Reshaping a minibinder for Ostrinia furnacalis chemosensory protein 2

The surface covered here, on chemosensory protein 2 of the moth Ostrinia furnacalis, is a patchwork of helices and loops, with greasy side chains lying among charged ones. A 67-residue minibinder rests two of its three helices against it. All structures and binding effects below are computed, not measured, however plausible they look.

Target sequence: MKTIVALCALVAVALARPEDTYSTAFDSFNAQELVDNIRLLKNYGKCFLDQGPCTPEGSDFKKKIPEALKTDCGKCTPKQRELIKTVVHGFQSKLPDMWAELVKKHDPEGQYTESFDAFLNSK

Starting binder: SRIENFKELAKILAPINPEAARAATMTVKFLEEVLKESGGGDSEEDQEFIENVLSMNLKVIIPIINQ

Backbone model:
Amino acid sequence: MKTIVALCALVAVALARPEDTYSTAFDSFNAQELVDNIRLLKNYGKCFLDQGPCTPEGSDFKKKIPEALKTDCGKCTPKQRELIKTVVHGFQSKLPDMWAELVKKHDPEGQYTESFDAFLNSK
Amino acid sequence: SRIENFKELAKILAPINPEAARAATMTVKFLEEVLKESGGGDSEEDQEFIENVLSMNLKVIIPIINQ
Repeated sequence: MKTIVALCALVAVALARPEDTYSTAFDSFNAQELVDNIRLLKNYGKCFLDQGPCTPEGSDFKKKIPEALKTDCGKCTPKQRELIKTVVHGFQSKLPDMWAELVKKHDPEGQYTESFDAFLNSK
Repeated sequence: SRIENFKELAKILAPINPEAARAATMTVKFLEEVLKESGGGDSEEDQEFIENVLSMNLKVIIPIINQ
């Protein structure tokens, strides 16, 4: 009985955590302002590629890239899905070579390309 | 300078909200390193870049303080 109670308590603590999605601490980030400014976008892209320094919001975004790519943003809130789509579309449009480097870094064999493309073009 | 003001913000935040202070400090470091590559931040374009980064980061820091 004590072992079952301890196991239930551990499960209850895990279930009480509100972590089905990424933290919303950086949701006030202005993705459109970033992508509208080529110098900003380039320097954030360098952060994502480990080729330059990161702001705190850039570091947060960078940490999410590998899992979001593999899961089609499965842990993203609706707001975060829109932020990611905006940023990625900005890279694809304005800095396609950096986008290609990011894809090569995180998906070198193209495993997630089709499903992630469908996510980027979804509503 | 705008960067020096943000350094002072980080100092003020440190005893109040260490997470927000770290965020402000990280943004200052980002600017210093990026501007070092461009030759020091004297141009009008560099000043505009500094303002854009600090403005965007301030919008991030306020929610950290409020959480």

Each step makes replacements in the best binder so far, the parent sequence, and is judged against it. Replaced residues are always the binder's, and the residues they touch are the target's.

1. What do K59->R, V60->L and P63->N do to helix 3? K59 grazes target S28, N30 and E33, V60 rests on F26 and E57, and P63 skims S28. Prediction: the modelled interaction gets stronger, and this becomes the parent sequence. R59 forms a salt bridge with target E33, the longer L60 adds S28 and F29, and N63 hydrogen-bonds to the A25 backbone. Any of these could help.

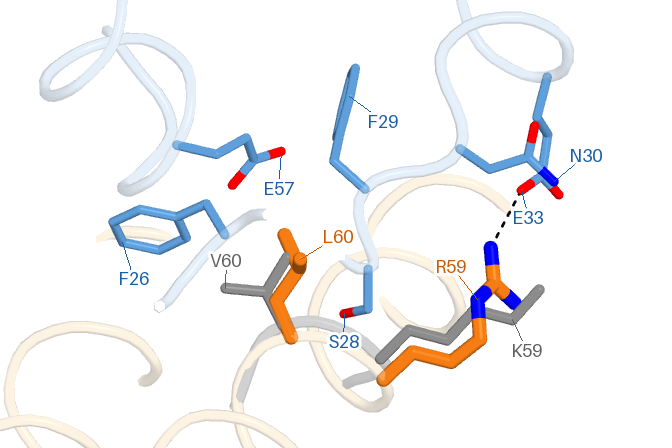
V60->L and K59->R near target F26, F29 and E33, with old side chains gray, new ones orange and target residues blue. Each close-up shows one of several predicted models, with close polar atoms joined by dashes; the discussion ignores those that don't recur across predictions.

2. How do E45->R, M56->S and N63->H fare? E45 makes a backbone hydrogen bond to target R39, M56 lies against F29 and E33, and N63 bonds to A25. Prediction: the variant is less likely to bind, by the model. R45 bonds to the target's D36 backbone and S56 to E57, but H63 has no steady partner. The binder shifts and its R59 bridge breaks. Losing methionine's greasy bulk may contribute.

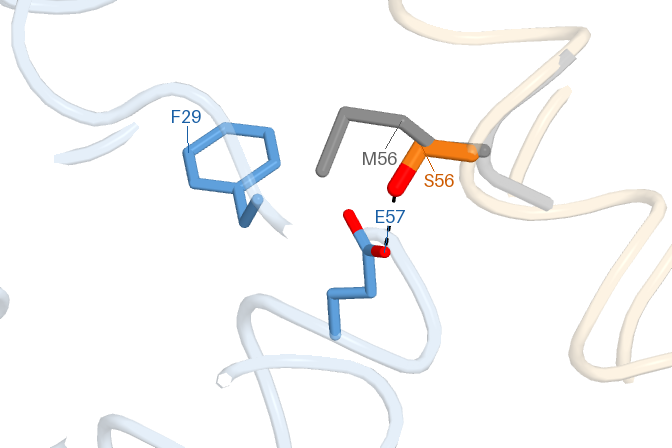
M56->S near target F29 and E57, with the old binder laid onto the new pose.

3. What about A23->V, M26->Y and L60->Y? On helix 2, A23 touches target P56 and M26 spans C54, T55 and P56; L60 covers F26, S28, F29 and E57. Prediction: the set is computed to be unfavorable. V23 and Y26 touch only P56. Y60 hydrogen-bonds to target D60 but leaves both phenylalanines, and binder R59 loses its bridge. The rigid rings may fit poorly.

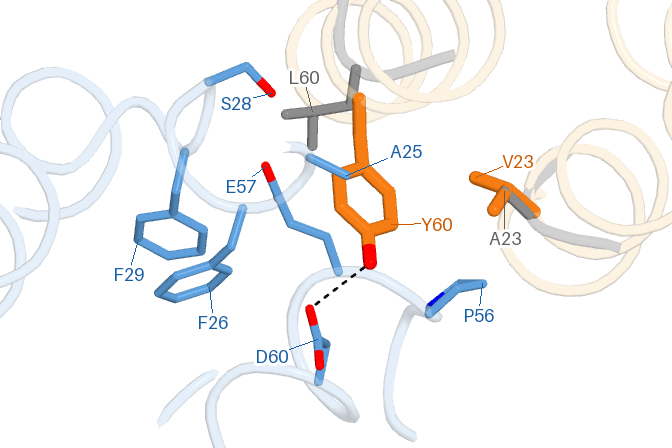
L60->Y and A23->V near target F26, F29, P56 and D60.

4. What follows from M26->I, F30->Q and N63->Q? M26 covers target C54 through P56, F30 on helix 2 contacts N43, P53, C54 and T55, and N63 bonds to A25. Prediction: the modelled interaction gets much weaker. The binder moves, I26 and Q63 hold no steady contacts, and Q30 meets only T55 and P56. Glutamine probably cannot supply the ring's broad nonpolar face.

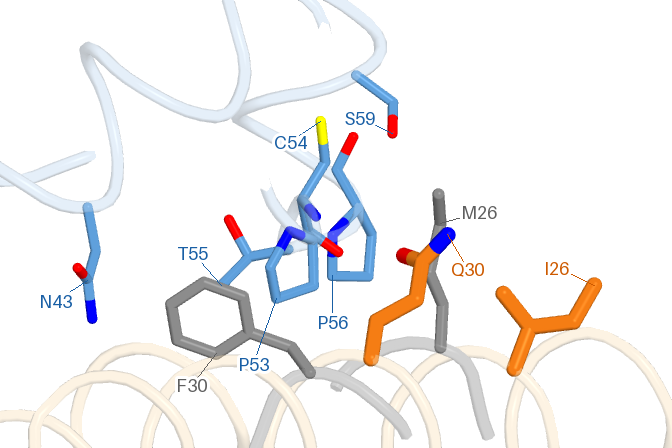
F30->Q and M26->I near target N43 and P53 through P56.

5. How does the complex take T27->K, F30->Y and F49->M? T27 brushes target P56, F30 sits by N43 and the P53 loop, and F49 on helix 3 leans on R39 and L40. Prediction: these are expected to destabilize it greatly. No reliable binding arrangement emerges, so contacts cannot show whether tyrosine's hydroxyl or another change is responsible.

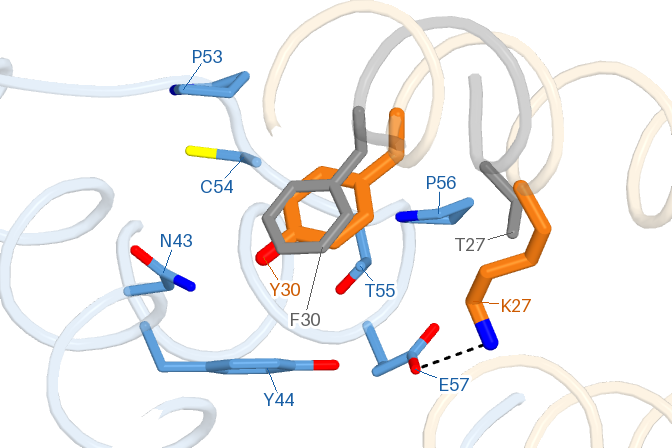
F30->Y and T27->K near target N43, Y44, P53 and P56.

6. What do E4->D and N52->L bring? E4, on helix 1, has no steady target contact, while N52, on helix 3, only grazes N37 and L40. Prediction: the pair is computed to be favorable and is carried forward. D4 stays off the interface, while L52 settles against N37 and L40. Binder F30 also reaches target L40, and binder E37 bridges to target K46. Burying leucine against leucine is the likeliest explanation.

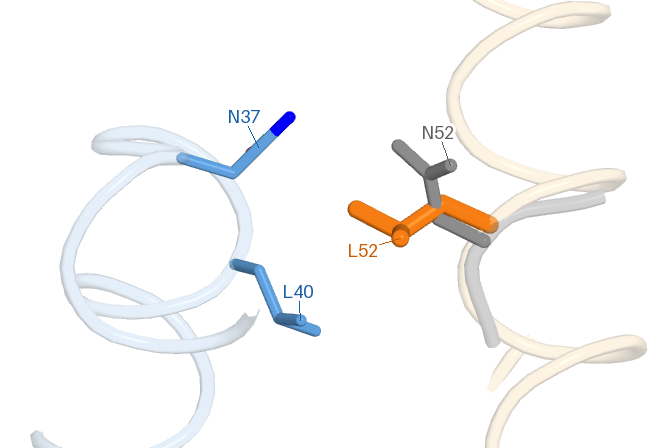
N52->L beside target N37 and L40.

7. Where do F49->E, M56->F and L60->H lead? F49 touches target R39 and L40, M56 touches F29, E33 and L40, and L60 touches F26, S28, F29 and E57. Prediction: the modelled interaction weakens. E49 gains a salt bridge to R39 and a hydrogen bond to N37, but F56 slips from L40 toward F26, and H60 keeps only F26. The polar gains apparently cannot repay the disturbed packing.

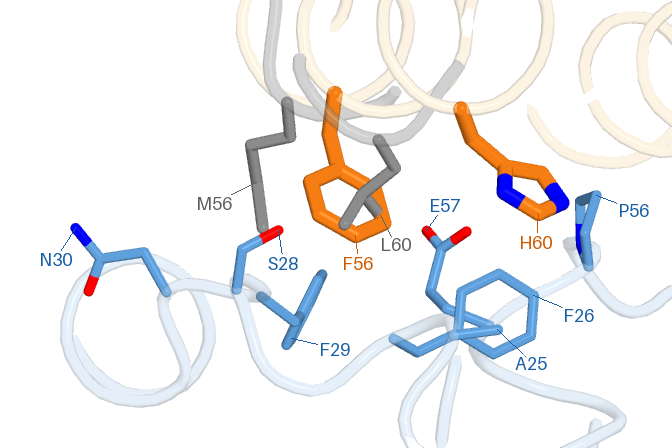
M56->F and L60->H near target F26, F29 and E57.

8. What is the effect of D46->R, F49->A and M56->L? D46, on helix 3, forms a salt bridge with target R39, F49 covers R39 and L40, and M56 spans F29, E33 and L40. Prediction: together they destabilize the modelled complex. The binder shifts, R46 hardly meets R39, A49 retains only L40, and L56 touches F29 and E57. Charge reversal and reduced cover around R39 are plausible costs.

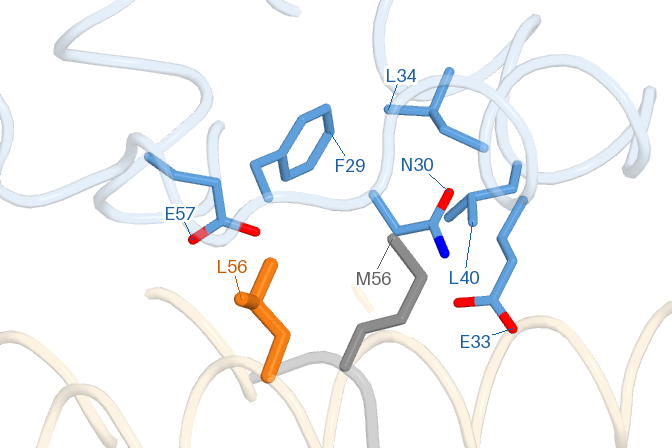
M56->L near target F29, E33, L40 and E57.

9. What happens with F30->I and E37->W on helix 2? F30 contacts target L40, N43, P53, C54 and T55, and E37 pairs with K46. Prediction: by the model, this variant is far less likely to bind. It cannot be placed with confidence. Isoleucine may be a poor stand-in for a flat ring, though the acid facing K46 is gone too.

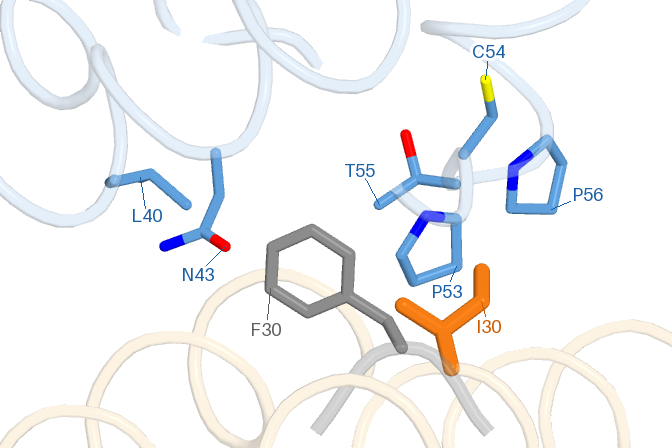
F30->I near target L40, N43 and P53 through P56.

10. What comes of F6->R, N17->S and I65->L? They sit in helix 1, a loop and helix 3, respectively, and none steadily touches the target. Prediction: the trio is predicted to stabilize the complex, giving a new parent sequence. The new residues also lack steady contacts, while binder L60 trades target F29 for P56. The contacts do not explain this gain.

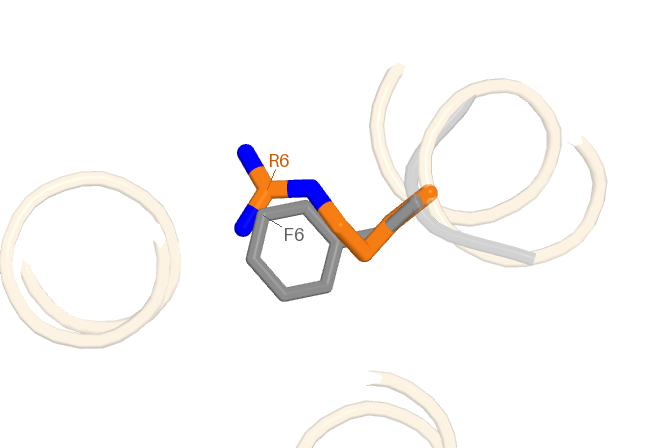
F6->R, with no target residue close enough to be drawn.

11. How do M26->L and Q67->S compare? M26 lies along target C54, T55 and P56, and the terminal Q67 skims A25. Prediction: the modelled interaction is about as strong as before, and the parent sequence stays. L26 keeps only P56, and S67 has no steady contact. Methionine's extra reach seems dispensable.

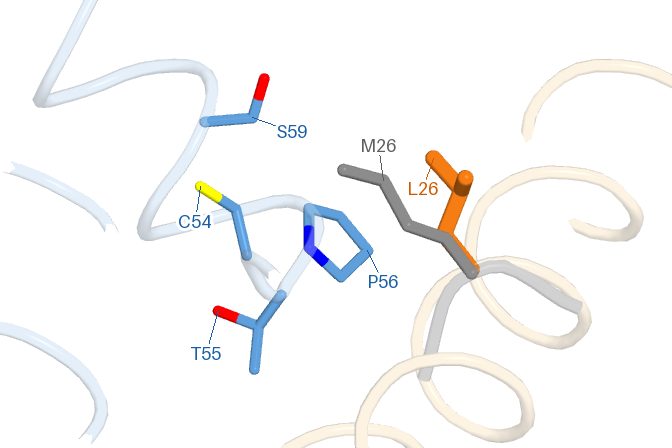
M26->L near target C54, T55 and P56.

12. What do T27->N, L52->I and N63->D change? T27 grazes target T55 and P56, L52 presses on N37 and L40, and N63 bonds to A25 and touches S28. Prediction: this combination is computed to be unfavorable. N27 remains marginal, D63 hydrogen-bonds to S28 instead, and I52 leaves N37 and L40 for target E33. Isoleucine branches nearer the backbone, which may spoil the fit.

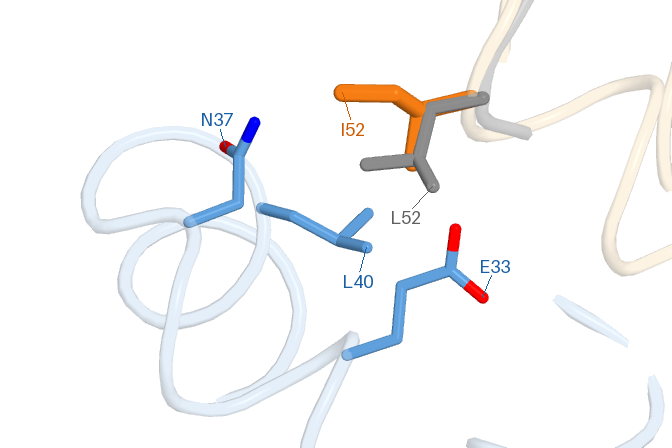
L52->I near target E33, N37 and L40.

13. How does the interface respond to F49->R and R59->H? F49 rests on target R39 and L40, and R59 pairs with target E33. Prediction: the binder becomes less likely to bind, by the model. R49 keeps its neighbors and hydrogen-bonds to N37, but brings positive charge close to R39. H59 merely brushes S28. Repulsion and the missing bridge may both count.

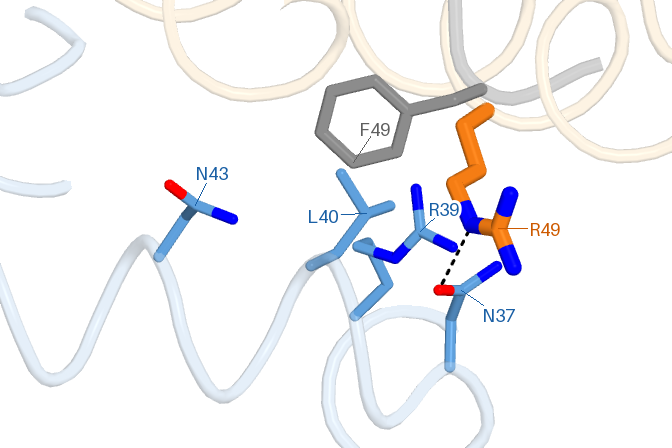
F49->R near target N37, R39 and L40.

14. What results from F30->N, D46->E and R59->A? F30 lies between target L40, N43 and the P53 loop, while D46 and R59 bridge to target R39 and E33. Prediction: a large destabilization is computed, with no dependable placement of the binder. E46 retains the negative charge, so the lost ring and arginine are the likelier causes.

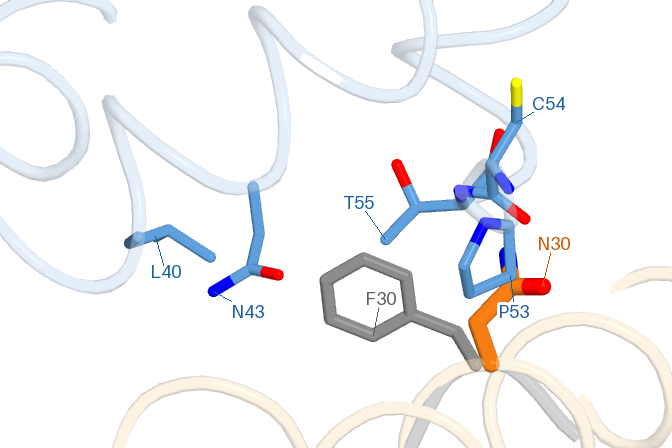
F30->N near target L40, N43 and P53, with the variant laid onto the earlier pose.

15. And F30->R with E45->W? F30 has the same neighbors, and E45 now only skims target R39. Prediction: the modelled interaction is far weaker, and the binder's position is again uncertain. With E45 so peripheral, suspicion falls on putting a charge in the ring's place, though tryptophan's bulk could also interfere.

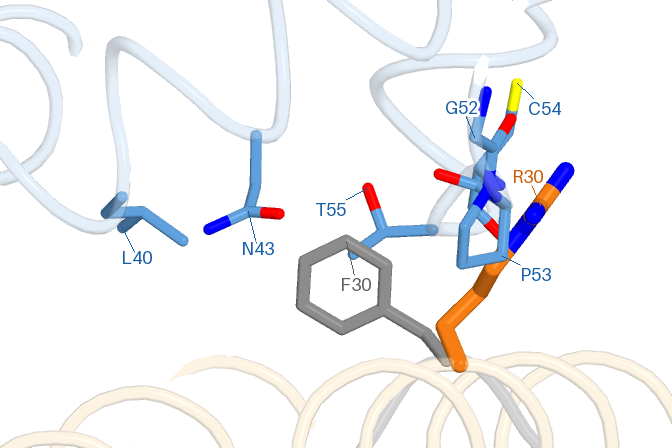
F30->R near target L40, N43 and P53, with the variant laid onto the earlier pose.

16. What do R2->L, L58->N and N63->A do? R2 on helix 1 and L58 on helix 3 lack steady target contacts; N63 bonds to A25 and touches S28. Prediction: the computed effect is roughly neutral, so the parent sequence stands. L2 and N58 stay off the interface, and A63 simply rests on A25. That hydrogen bond appears optional.

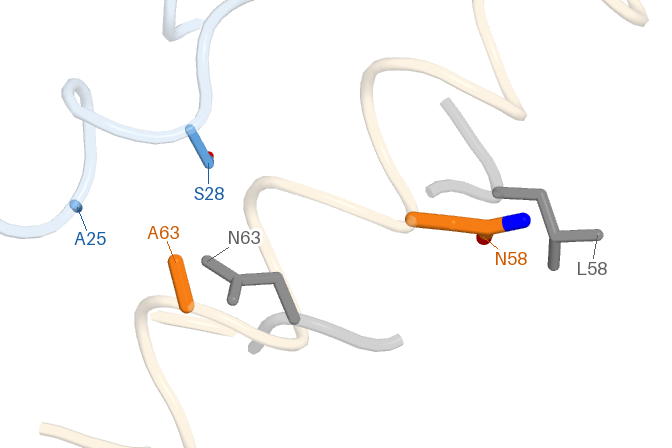
N63->A and L58->N, with target A25 and S28.

The best design comes from step 10 and carries K59->R, V60->L, P63->N, E4->D, N52->L, F6->R, N17->S and I65->L. Its interface is confidently modelled, and it is predicted to be far more likely to bind than the start.

Final binder: SRIDNRKELAKILAPISPEAARAATMTVKFLEEVLKESGGGDSEEDQEFIELVLSMNLRLIINILNQ

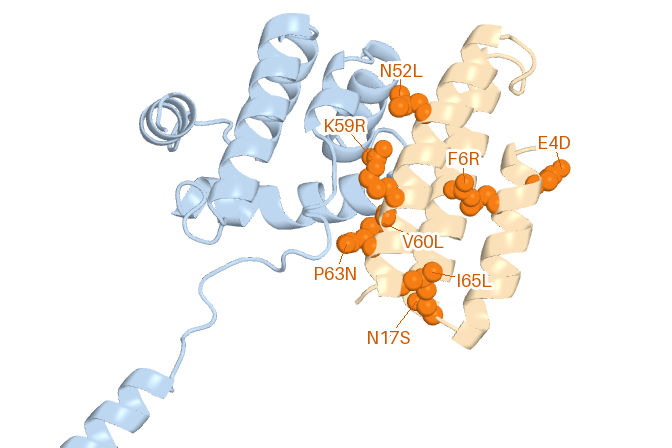
The final complex, with the target pale blue, the binder pale orange and side chains that differ from the start as orange spheres.

What does this target want? Since replacements always come in groups, each preference is an inference. The predictions most clearly favor phenylalanine at binder position 30, against target L40, N43 and the P53 loop: every variant without it fares far worse. Along helix 3, they favor a nonpolar strip of F49, L52, M56 and L60, covering the target from L40 to F29 and F26.

Around that core, they favor complementary charges: binder D46 with target R39, binder E37 with target K46, and binder R59 with target E33. Binder position 26 tolerates methionine or leucine, and 63 asparagine or alanine. The predictions argue against positive charge beside target R39, isoleucine at binder position 52, and trading nonpolar packing for extra polar bonds.